Designing an antibody against a Novosphingobium plasmid stabilization protein

The target was a plasmid stabilization protein from an unclassified Novosphingobium, possibly a single domain of it. The site lay on its helices and offered a mixture of charged and nonpolar side chains.

Target sequence: MHEVRISRQAQADLEEIQLRSLTEFGAPTTRAFMAGFDDIFARLKMYPLVGRVRPEYGRNVRSCLRAPYLVLYRFEADIVSIQRILHSSRRTEPLGKGEP

The binder was an antibody Fv, made of heavy-chain and light-chain variable domains.

Starting design: VH: EVQLQESGPSLVKPSQTLSLTCSVTGDSVNLHTWSWIRKFPGNKLEYMGYISHKGEKKYHPSLKSRISITRDTSKNQYYLQLNSVTTEDTATYYCASLFIGVWGAGTTVTVSS VL: DIVLTQSPATLSVTPGDSVSLSCRASQSILDFLHWYQQKSHESPRLLIKYASERVSGIPSRFSGSGSGTDFTLSINSVETEDFGMYFCQQGYKLPYTFGGGTKLEIK

Predicted starting complex, target first:
């Protein structure tokens, strides 16, 4: 089992997803949808290399899909660092600095 | 850690505008949804409204005609403006982010002649 | 607006007692009920989210239960640091609303 850390920017991404979903779909749908991200984090805790390699986002970046969102993470020094959670329709931009 | 601190006047006259500032430290005001909540005498709490990290605003319907919530990224602050106050607006005002569970300690505002 | 009714208004207990605080919603809010503690002159502190999920760092003597309209916050073996105000908040529908609170005080 590996440690999973969620960066401050990824926490903000989750908050915005939650707020937008609550406004558009209501609380029950939102709760179920947000739980899918927890499932991804639990999977990465066991299998950190399962994500697709994404060199266009930067060194050591991988992704997991929770449609329509892409969970971007790095796996370094036995730590999974969740960097961003972006809508898949956004243009590809390299991640800047990862948060420790 | 994220910390919130309210500031503003402790006394406002009826019919004036109440203006409060929330100073945010430990994170950017651009990264969360920020709310104002007030507690009346007698411990009743009222959710006043929010501004999201993308700048979307939503207000309690009973306040919609006289409330404004704004932010200033360069100062890392967000603000409450409540127009045309009456004695019924006397309360302790809190800034908060309910999604991360962080509140300020509150500032008490009395509306009186 | 969804009305949350807390009872009792005051609980007087001795440290070591176990207590239950009630929050009742005017309509079903599923499990979208959160519990806060507020001590004098302090910021509110989130204890329990989604009726039963303890927030990281909250002692295991705190637990929450319920769904729909009836919710309970339980404190097993009250400690002296636990005295203060407890209120519930619904996150089901905007505007969010709060209960009137239960004061937990030393007997």
């Amino acid at each position: 089992m590996h440690e999973v850390r969620i960066s401050r920017q990824a926490q903000a991404d989750l908050e915005e997803i939650q707020l937008r979903s609550l406004t558009e779909f209501g609380a029950p749908t939102t709760r179920a949808f947000m739980a899918g991200f927890d499932d991804i984090f639990a999977r990465l805790k066991m299998y950190p290399l399962v994500g697709r390699v994404r060199p266009e986002y930067g060194r050591n970046v991988r992704s997991c899909l929770r449609a329509p969102y892409l969970v971007l993470y790095r796996f370094e020094a036995d730590i999974v660092s969740i960097q961003r959670i972006l809508h898949s329709s956004r243009r590809t931009e390299p991640l800047g600095k990862g948060e420790p | 850690e994220v910390q919130l601190q309210e500031s503003g006047p402790s006394l406002v006259k009826p019919s004036q505008t109440l203006s409060l500032t929330c100073s945010v430290t430990g994170d950017s005001v651009n990264l969360h949804t920020w709310s104002w909540i007030r507690k009346f005498p007698g411990n009743k709490l009222e959710y006043m409204g929010y501004i999201s990290h993308k700048g979307e605003k939503k207000y309690h319907p009973s306040l919609k005609s006289r409330i404004s919530i704004t932010r200033d990224t360069s100062k890392n602050q967000y603000y409450l403006q409540l127009n045309s106050v009456t004695t019924e607006d006397t309360a302790t005002y809190y800034c908060a982010s309910l999604f991360i569970g962080v509140w300020g300690a509150g500032t008490t505002v009395t509306v009186s002649s | 607006d969804i009305v949350l009714t807390q009872s009792p208004a005051t609980l007087s207990v001795t440290p070591g007692d176990s207590v239950s605080l009630s929050c009742r919603a005017s309509q079903s809010i599923l499990d979208f009920l959160h519990w806060y503690q507020q001590k004098s002159h302090e910021s509110p502190r989130l204890l329990i989210k989604y009726a039963s999920e303890r927030v990281s760092g909250i002692p295991s003597r705190f637990s929450g239960s319920g769904s729909g309209t009836d919710f309970t916050l339980s404190i097993n073996s009250v400690e002296t640091e636990d005295f203060g105000m407890y209120f519930c908040q619904q996150g089901y529908k905007l505007p969010y609303t709060f209960g009137g609170g239960t004061k937990l005080e030393i007997k």

Residues are numbered sequentially along each chain, not by an antibody convention. Those labelled heavy-chain or light-chain, and all those mutated, belong to the binder. The heavy chain faced the target from Arg8 to Leu19, while the light chain met target Ala27, Pro28 and Arg31.

All structures and effects on binding came from computation, not from experiment. Each mutant was compared with the parent sequence, meaning the best design up to that point.

Mutant 1. Tyrosine was put in place of heavy-chain Phe99, a CDR-H3 residue that packed against target Glu15 and Leu19. Predicted binding was weaker, and the parent sequence was kept. The mutant could not be placed reliably on the target. Tyrosine adds only a hydroxyl, so the position may have had little room for extra length or polarity.

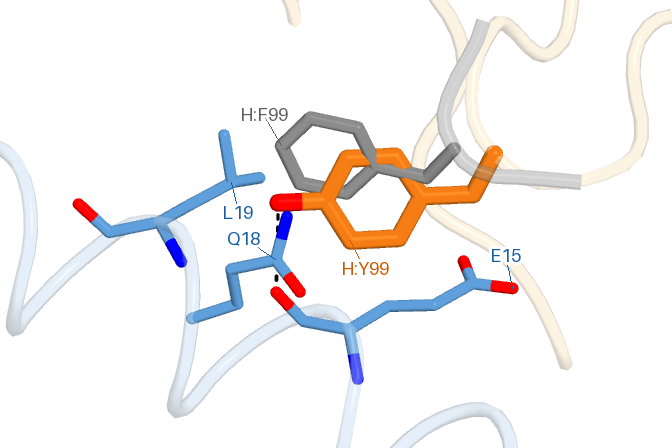
Tyrosine (orange) in place of heavy-chain Phe99 (gray), with target Glu15, Gln18 and Leu19 in blue. The close-ups each come from a single predicted structure, whose polar contacts are dashed; the text counts only contacts that most of the models share.

Mutant 2. Lysine went in place of heavy-chain Tyr50, in CDR-H2, whose ring lay against target Leu19. The mutation weakened predicted binding and was dropped. No dependable model of the complex emerged, but a flexible, charged chain would probably cover a leucine less well than an aromatic ring.

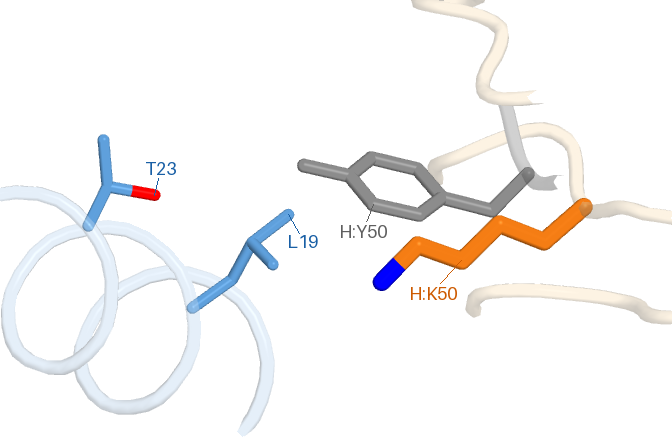
Lysine in place of heavy-chain Tyr50, with target Leu19 and Thr23.

Mutant 3. The light chain received arginine in place of Tyr50, a CDR-L2 residue resting on target Arg31. Binding was predicted to be weaker, so the tyrosine stayed. The new contacts were uncertain, although repulsion between the two arginines is a plausible cause.

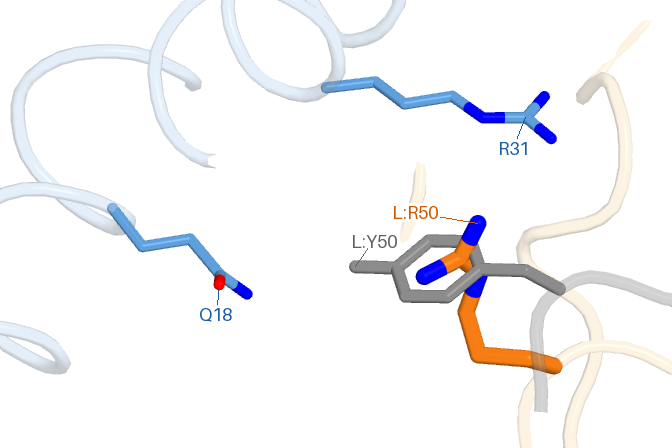
Arginine in place of light-chain Tyr50, with target Gln18 and Arg31.

Mutant 4. Valine was tried in place of heavy-chain Phe99, the ring against target Glu15 and Leu19. Weaker predicted binding ruled it out, and its position on the target was unresolved. Valine is nonpolar but short and branched. Taken with the tyrosine result, this suggested a need for both the reach and the nonpolar character of phenylalanine.

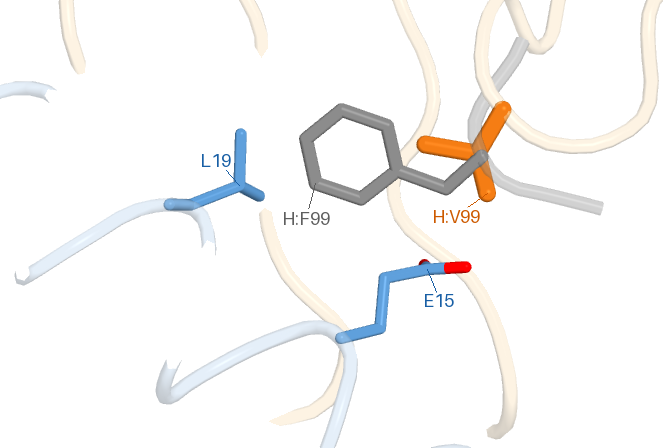
Valine in place of heavy-chain Phe99, with target Glu15 and Leu19.

Mutant 5. This mutant had histidine in place of heavy-chain Lys54, which leaned on target Glu16 from CDR-H2. Predicted binding was weaker and lysine was retained. The modelled complex was too uncertain to interpret. Histidine is shorter and mostly neutral, so it may have complemented the glutamate less well, though the lysine had formed no salt bridge.

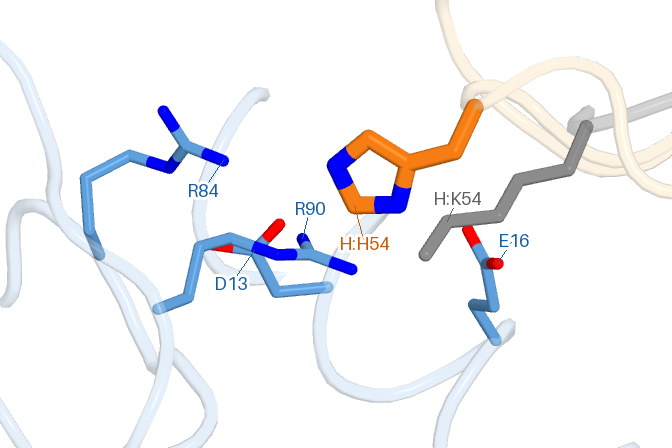
Histidine in place of heavy-chain Lys54, with target Asp13, Glu16, Arg84 and Arg90.

Mutant 6. Glycine in place of heavy-chain Tyr50 removed the side chain that met target Leu19. The prediction was for weaker binding, and the parent sequence stood. No trustworthy pose was found. Since glycine brings no charge, losing the ring's packing was probably costly in itself.

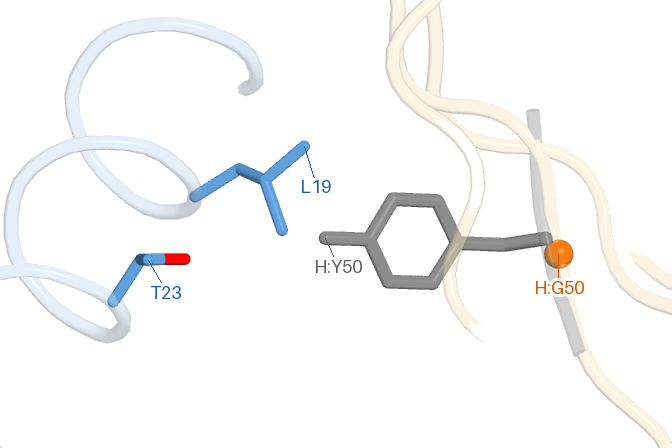
Glycine in place of heavy-chain Tyr50, laid onto the parent's pose, with target Leu19 and Thr23.

Mutant 7. Glutamate was placed at the same position, in place of heavy-chain Tyr50 beside target Leu19. It too gave weaker predicted binding and was discarded, with no reliable contacts to inspect. A positive charge, a negative charge and no side chain had all fallen short, pointing to the ring as the useful feature.

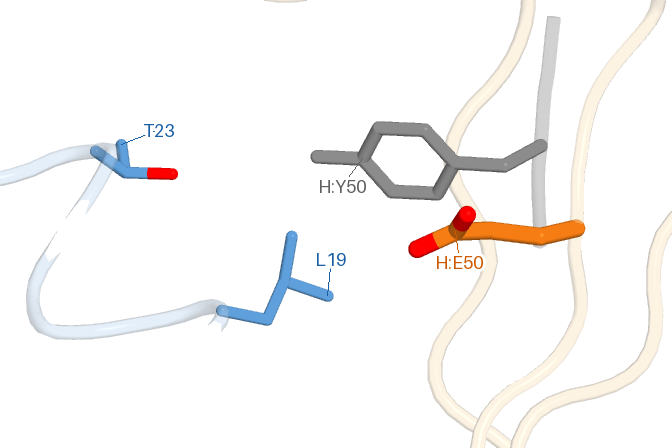
Glutamate in place of heavy-chain Tyr50, with target Leu19 and Thr23.

Mutant 8. Glutamine was introduced in place of light-chain Glu53, a CDR-L2 residue that formed a salt bridge with target Arg31. Predicted binding was about the same, and the parent sequence remained. The pose was doubtful, so any explanation is tentative. The bridge may have been dispensable because light-chain Asp31 also paired with that arginine in the parent.

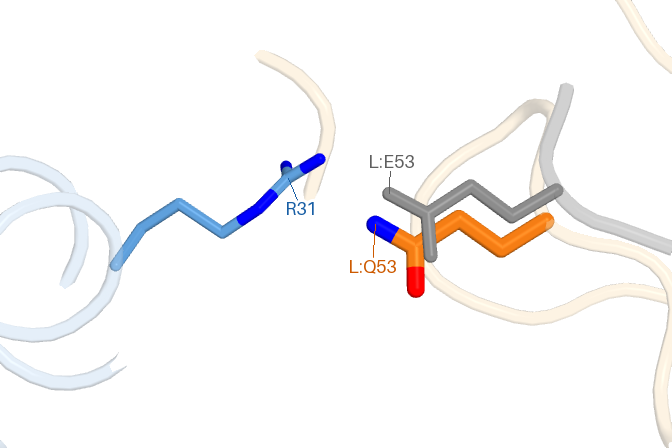
Glutamine in place of light-chain Glu53, laid onto the parent's pose, with target Arg31.

Mutant 9. Arginine in place of heavy-chain Asp27 reversed the charge of a CDR-H1 residue that touched target Arg8 and formed a salt bridge with it. Predicted binding hardly moved, and the mutation was not adopted. The new arginine packed against Arg8, bringing like charges close together. Tolerance of this reversal suggested that the salt bridge, at one end of the site, contributed little.

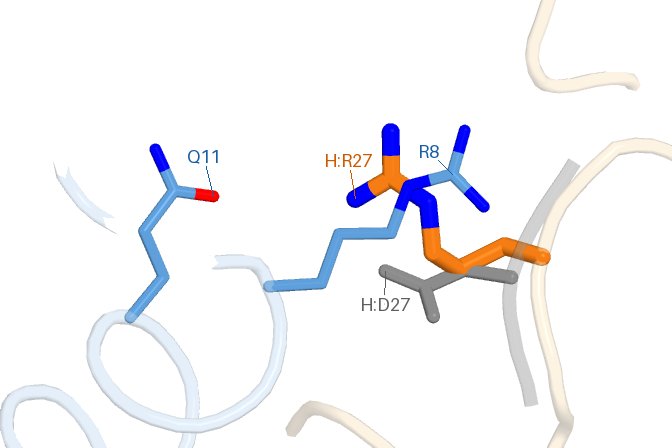
Arginine in place of heavy-chain Asp27, with target Arg8 and Gln11.

Mutant 10. Lysine went in place of heavy-chain Thr33, a CDR-H1 residue with a backbone hydrogen bond to target Glu15. The result was weaker predicted binding, so threonine stayed. The complex could not be modelled with confidence. Although lysine can pair with glutamate, its long side chain may have crowded a place where the backbone needed to come close.

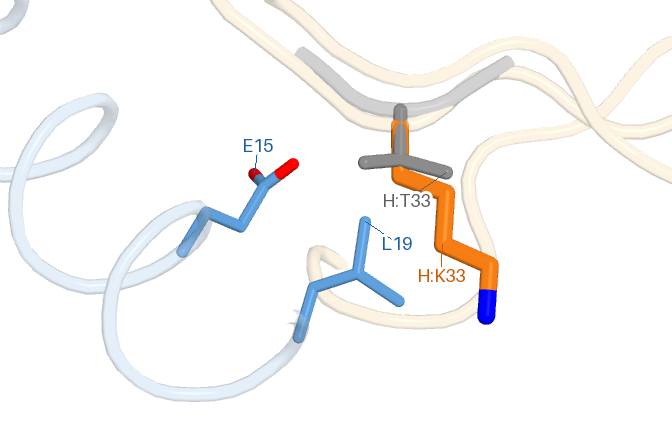
Lysine in place of heavy-chain Thr33, laid onto the parent's pose, with target Glu15 and Leu19.

Mutant 11. Serine was put in place of heavy-chain His32, which packed on target Glu15 from CDR-H1 and hydrogen-bonded to it. Predicted binding was stronger, and this mutant became the parent sequence. Ser32 hydrogen-bonded to both Glu15 and target Arg8. Heavy-chain Leu31 gained a backbone hydrogen bond to Arg8, while heavy-chain Phe99 lost its packing on Glu15. The smaller side chain probably let the loop settle against the helix while keeping a polar partner for the glutamate.

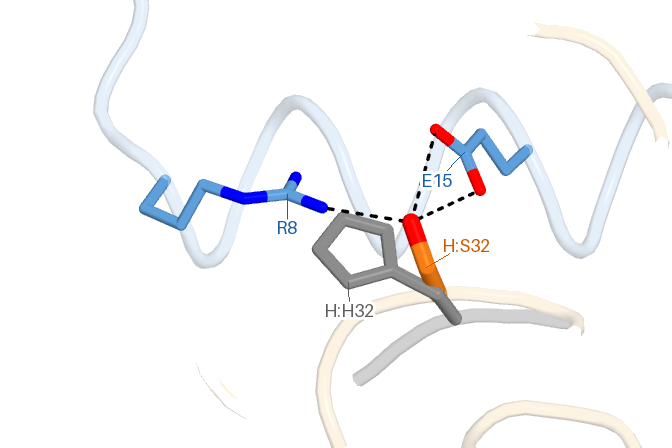
Serine in place of heavy-chain His32, with target Arg8 and Glu15.

Mutant 12. The light chain was given glutamate in place of Phe32, a CDR-L1 ring spanning target Ala27, Pro28 and Arg31. Predicted binding was far weaker, and the mutation was rejected. No convincing pose remained. Alanine and proline offer nonpolar surfaces, and any attraction to the arginine apparently could not make up for uncovering them.

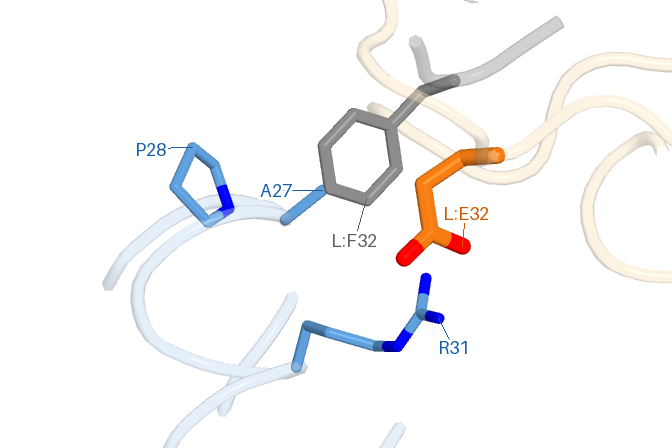
Glutamate in place of light-chain Phe32, with target Ala27, Pro28 and Arg31.

Mutant 13. Aspartate was tried in place of heavy-chain Tyr50, the ring on target Leu19. Binding was predicted to be far weaker, leaving the parent sequence unchanged. The mutant's placement was uncertain. Like the other substitutions here it removed the aromatic surface, and its short, charged side chain would be an especially poor neighbour for leucine.

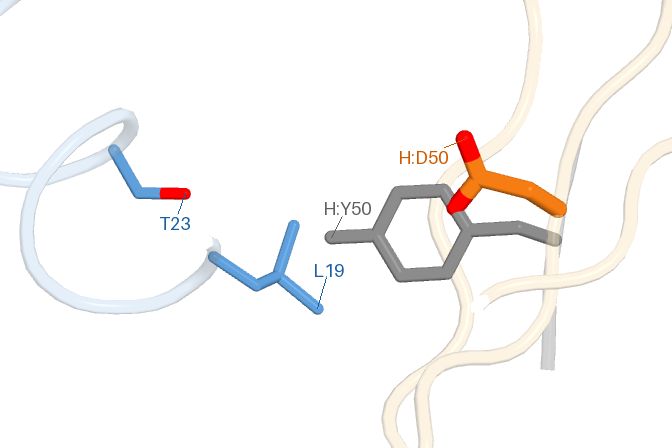
Aspartate in place of heavy-chain Tyr50, laid onto the parent's pose, with target Leu19 and Thr23.

Mutant 14. Serine went in place of light-chain Gly91, a CDR-L3 residue that only grazed target Ala27. Predicted binding became weaker, and glycine was kept. With no secure pose and so little original contact, the interface did not explain the result. The loop may have needed a backbone shape that glycine adopts more easily.

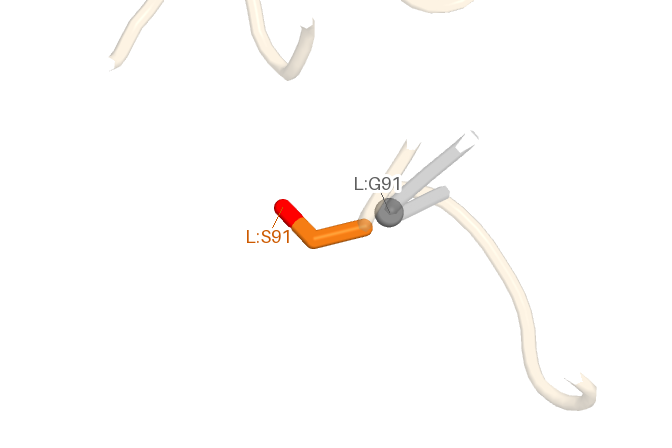
Serine in place of light-chain Gly91, with no target residue near enough to be drawn.

Mutant 15. Tyrosine was put in place of heavy-chain His53, a CDR-H2 residue that lay against target Ala12 and Glu16 and hydrogen-bonded to the latter. Weaker binding was predicted, and the mutation was set aside. Its contacts could not be established, but the larger ring may have been hard to fit so near the helix.

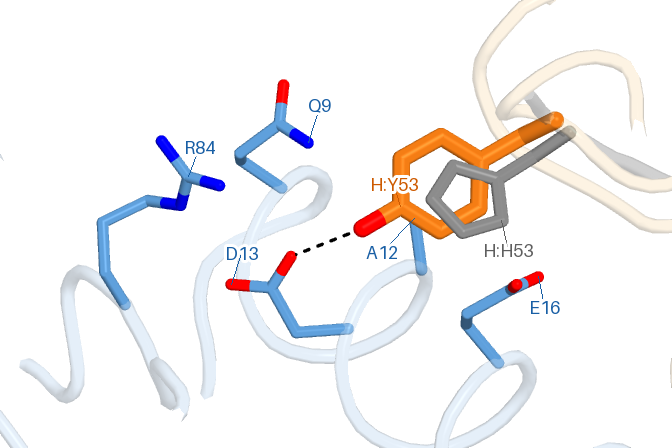
Tyrosine in place of heavy-chain His53, with target Gln9, Ala12, Asp13, Glu16 and Arg84.

Mutant 16. Serine was put in place of heavy-chain His53, the same ring against target Ala12 and Glu16. Predicted binding was far stronger, making this the new parent sequence. Ser53 gave up the packing but kept a hydrogen bond to Glu16, and heavy-chain Phe99 regained contact with target Glu15. Since a larger residue had done worse and a smaller one better, relief of crowding was the likely reason.

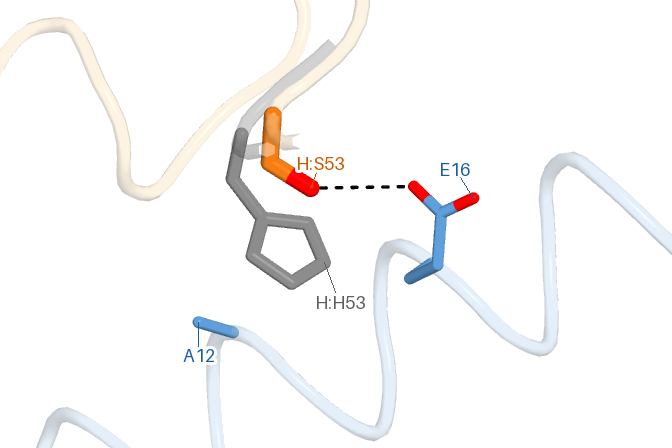
Serine in place of heavy-chain His53, with target Ala12 and Glu16.

Mutant 17. Phenylalanine went in place of heavy-chain Leu98, a CDR-H3 residue that scarcely reached target Leu19. The mutation gave stronger predicted binding and was carried forward. The ring packed against both Leu19 and target Leu22, although heavy-chain Ser32 lost its hydrogen bond to target Arg8. Covering more nonpolar surface probably outweighed that loss.

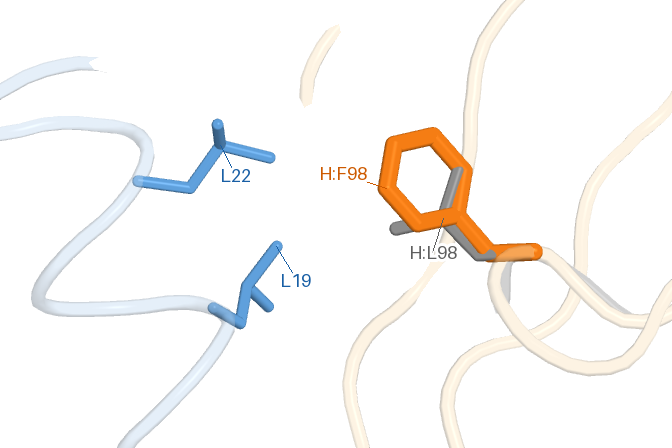
Phenylalanine in place of heavy-chain Leu98, with target Leu19 and Leu22.

Mutant 18. Glutamate was introduced in place of light-chain Tyr50, which rested on target Arg31. Predicted binding was essentially unchanged, so the parent sequence was retained. Glu50 formed a salt bridge with Arg31, while light-chain Glu53 lost its own. Light-chain Tyr92 gained a backbone-to-backbone hydrogen bond with target Ala27, and light-chain Leu94 and Tyr96 gained packing on target Thr23 and Leu22, respectively. One bridge seemingly just replaced another, and the added contacts brought no evident benefit. Beside Arg31, a ring or an acid thus appeared acceptable, whereas another arginine had not.

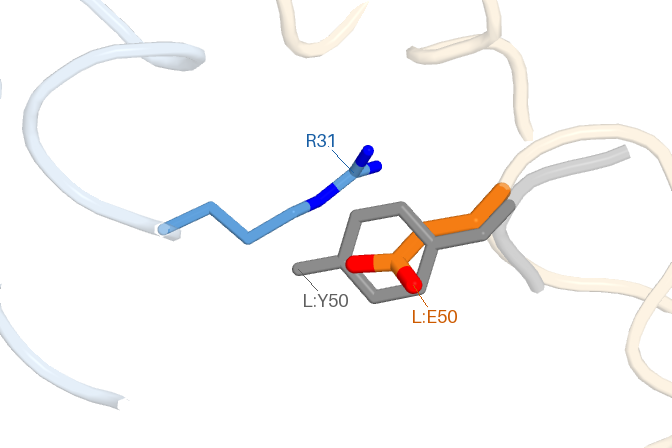
Glutamate in place of light-chain Tyr50, with target Arg31.

The best design was mutant 17, with three heavy-chain mutations: serine in place of His32, serine in place of His53 and phenylalanine in place of Leu98. Its predicted binding was far stronger than that of the starting design, and its interface was modelled with confidence.

Final design: VH: EVQLQESGPSLVKPSQTLSLTCSVTGDSVNLSTWSWIRKFPGNKLEYMGYISSKGEKKYHPSLKSRISITRDTSKNQYYLQLNSVTTEDTATYYCASFFIGVWGAGTTVTVSS VL: DIVLTQSPATLSVTPGDSVSLSCRASQSILDFLHWYQQKSHESPRLLIKYASERVSGIPSRFSGSGSGTDFTLSINSVETEDFGMYFCQQGYKLPYTFGGGTKLEIK

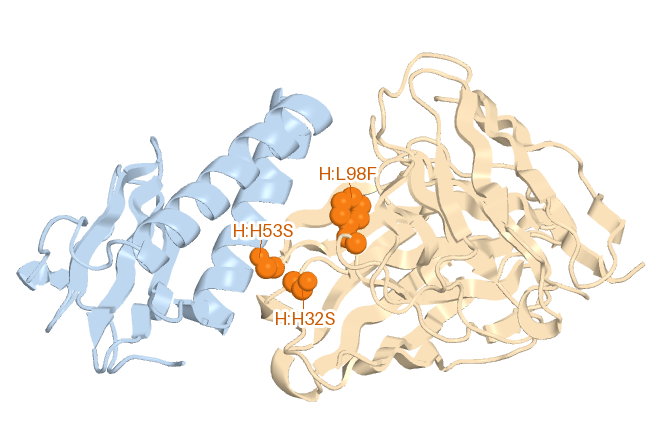
The whole final complex, with the target pale blue, the binder pale orange and the side chains that differ from the start as orange spheres.

The predictions favored aromatic side chains over the target's nonpolar patches. Heavy-chain Tyr50, Phe98 and Phe99 gathered around target Leu19, with both phenylalanines also reaching target Leu22. Light-chain Phe32 covered target Ala27, Pro28 and Arg31, and light-chain Leu30 and Tyr92 also packed on the proline.

Near target Glu15 and Glu16, small polar residues were preferred. Heavy-chain Ser32 and Thr33 hydrogen-bonded to Glu15, and the longer heavy-chain Lys54 lay against Glu16. Heavy-chain Ser53 made no direct contact in the final model, so its advantage may have come mainly from taking up less room. The salt bridges from heavy-chain Asp27 to target Arg8 and from light-chain Glu53 to target Arg31 each seemed to matter little.

The predictions argued against replacing heavy-chain Tyr50 or light-chain Phe32 with charged residues, shrinking or hydroxylating heavy-chain Phe99, and putting bulky side chains at heavy-chain positions 33 and 53. They also disfavored arginine at light-chain position 50 and serine in place of light-chain Gly91. Overall, they favored broad rings on the target's leucines and proline, with compact polar groups where the heavy-chain loops approached its glutamates.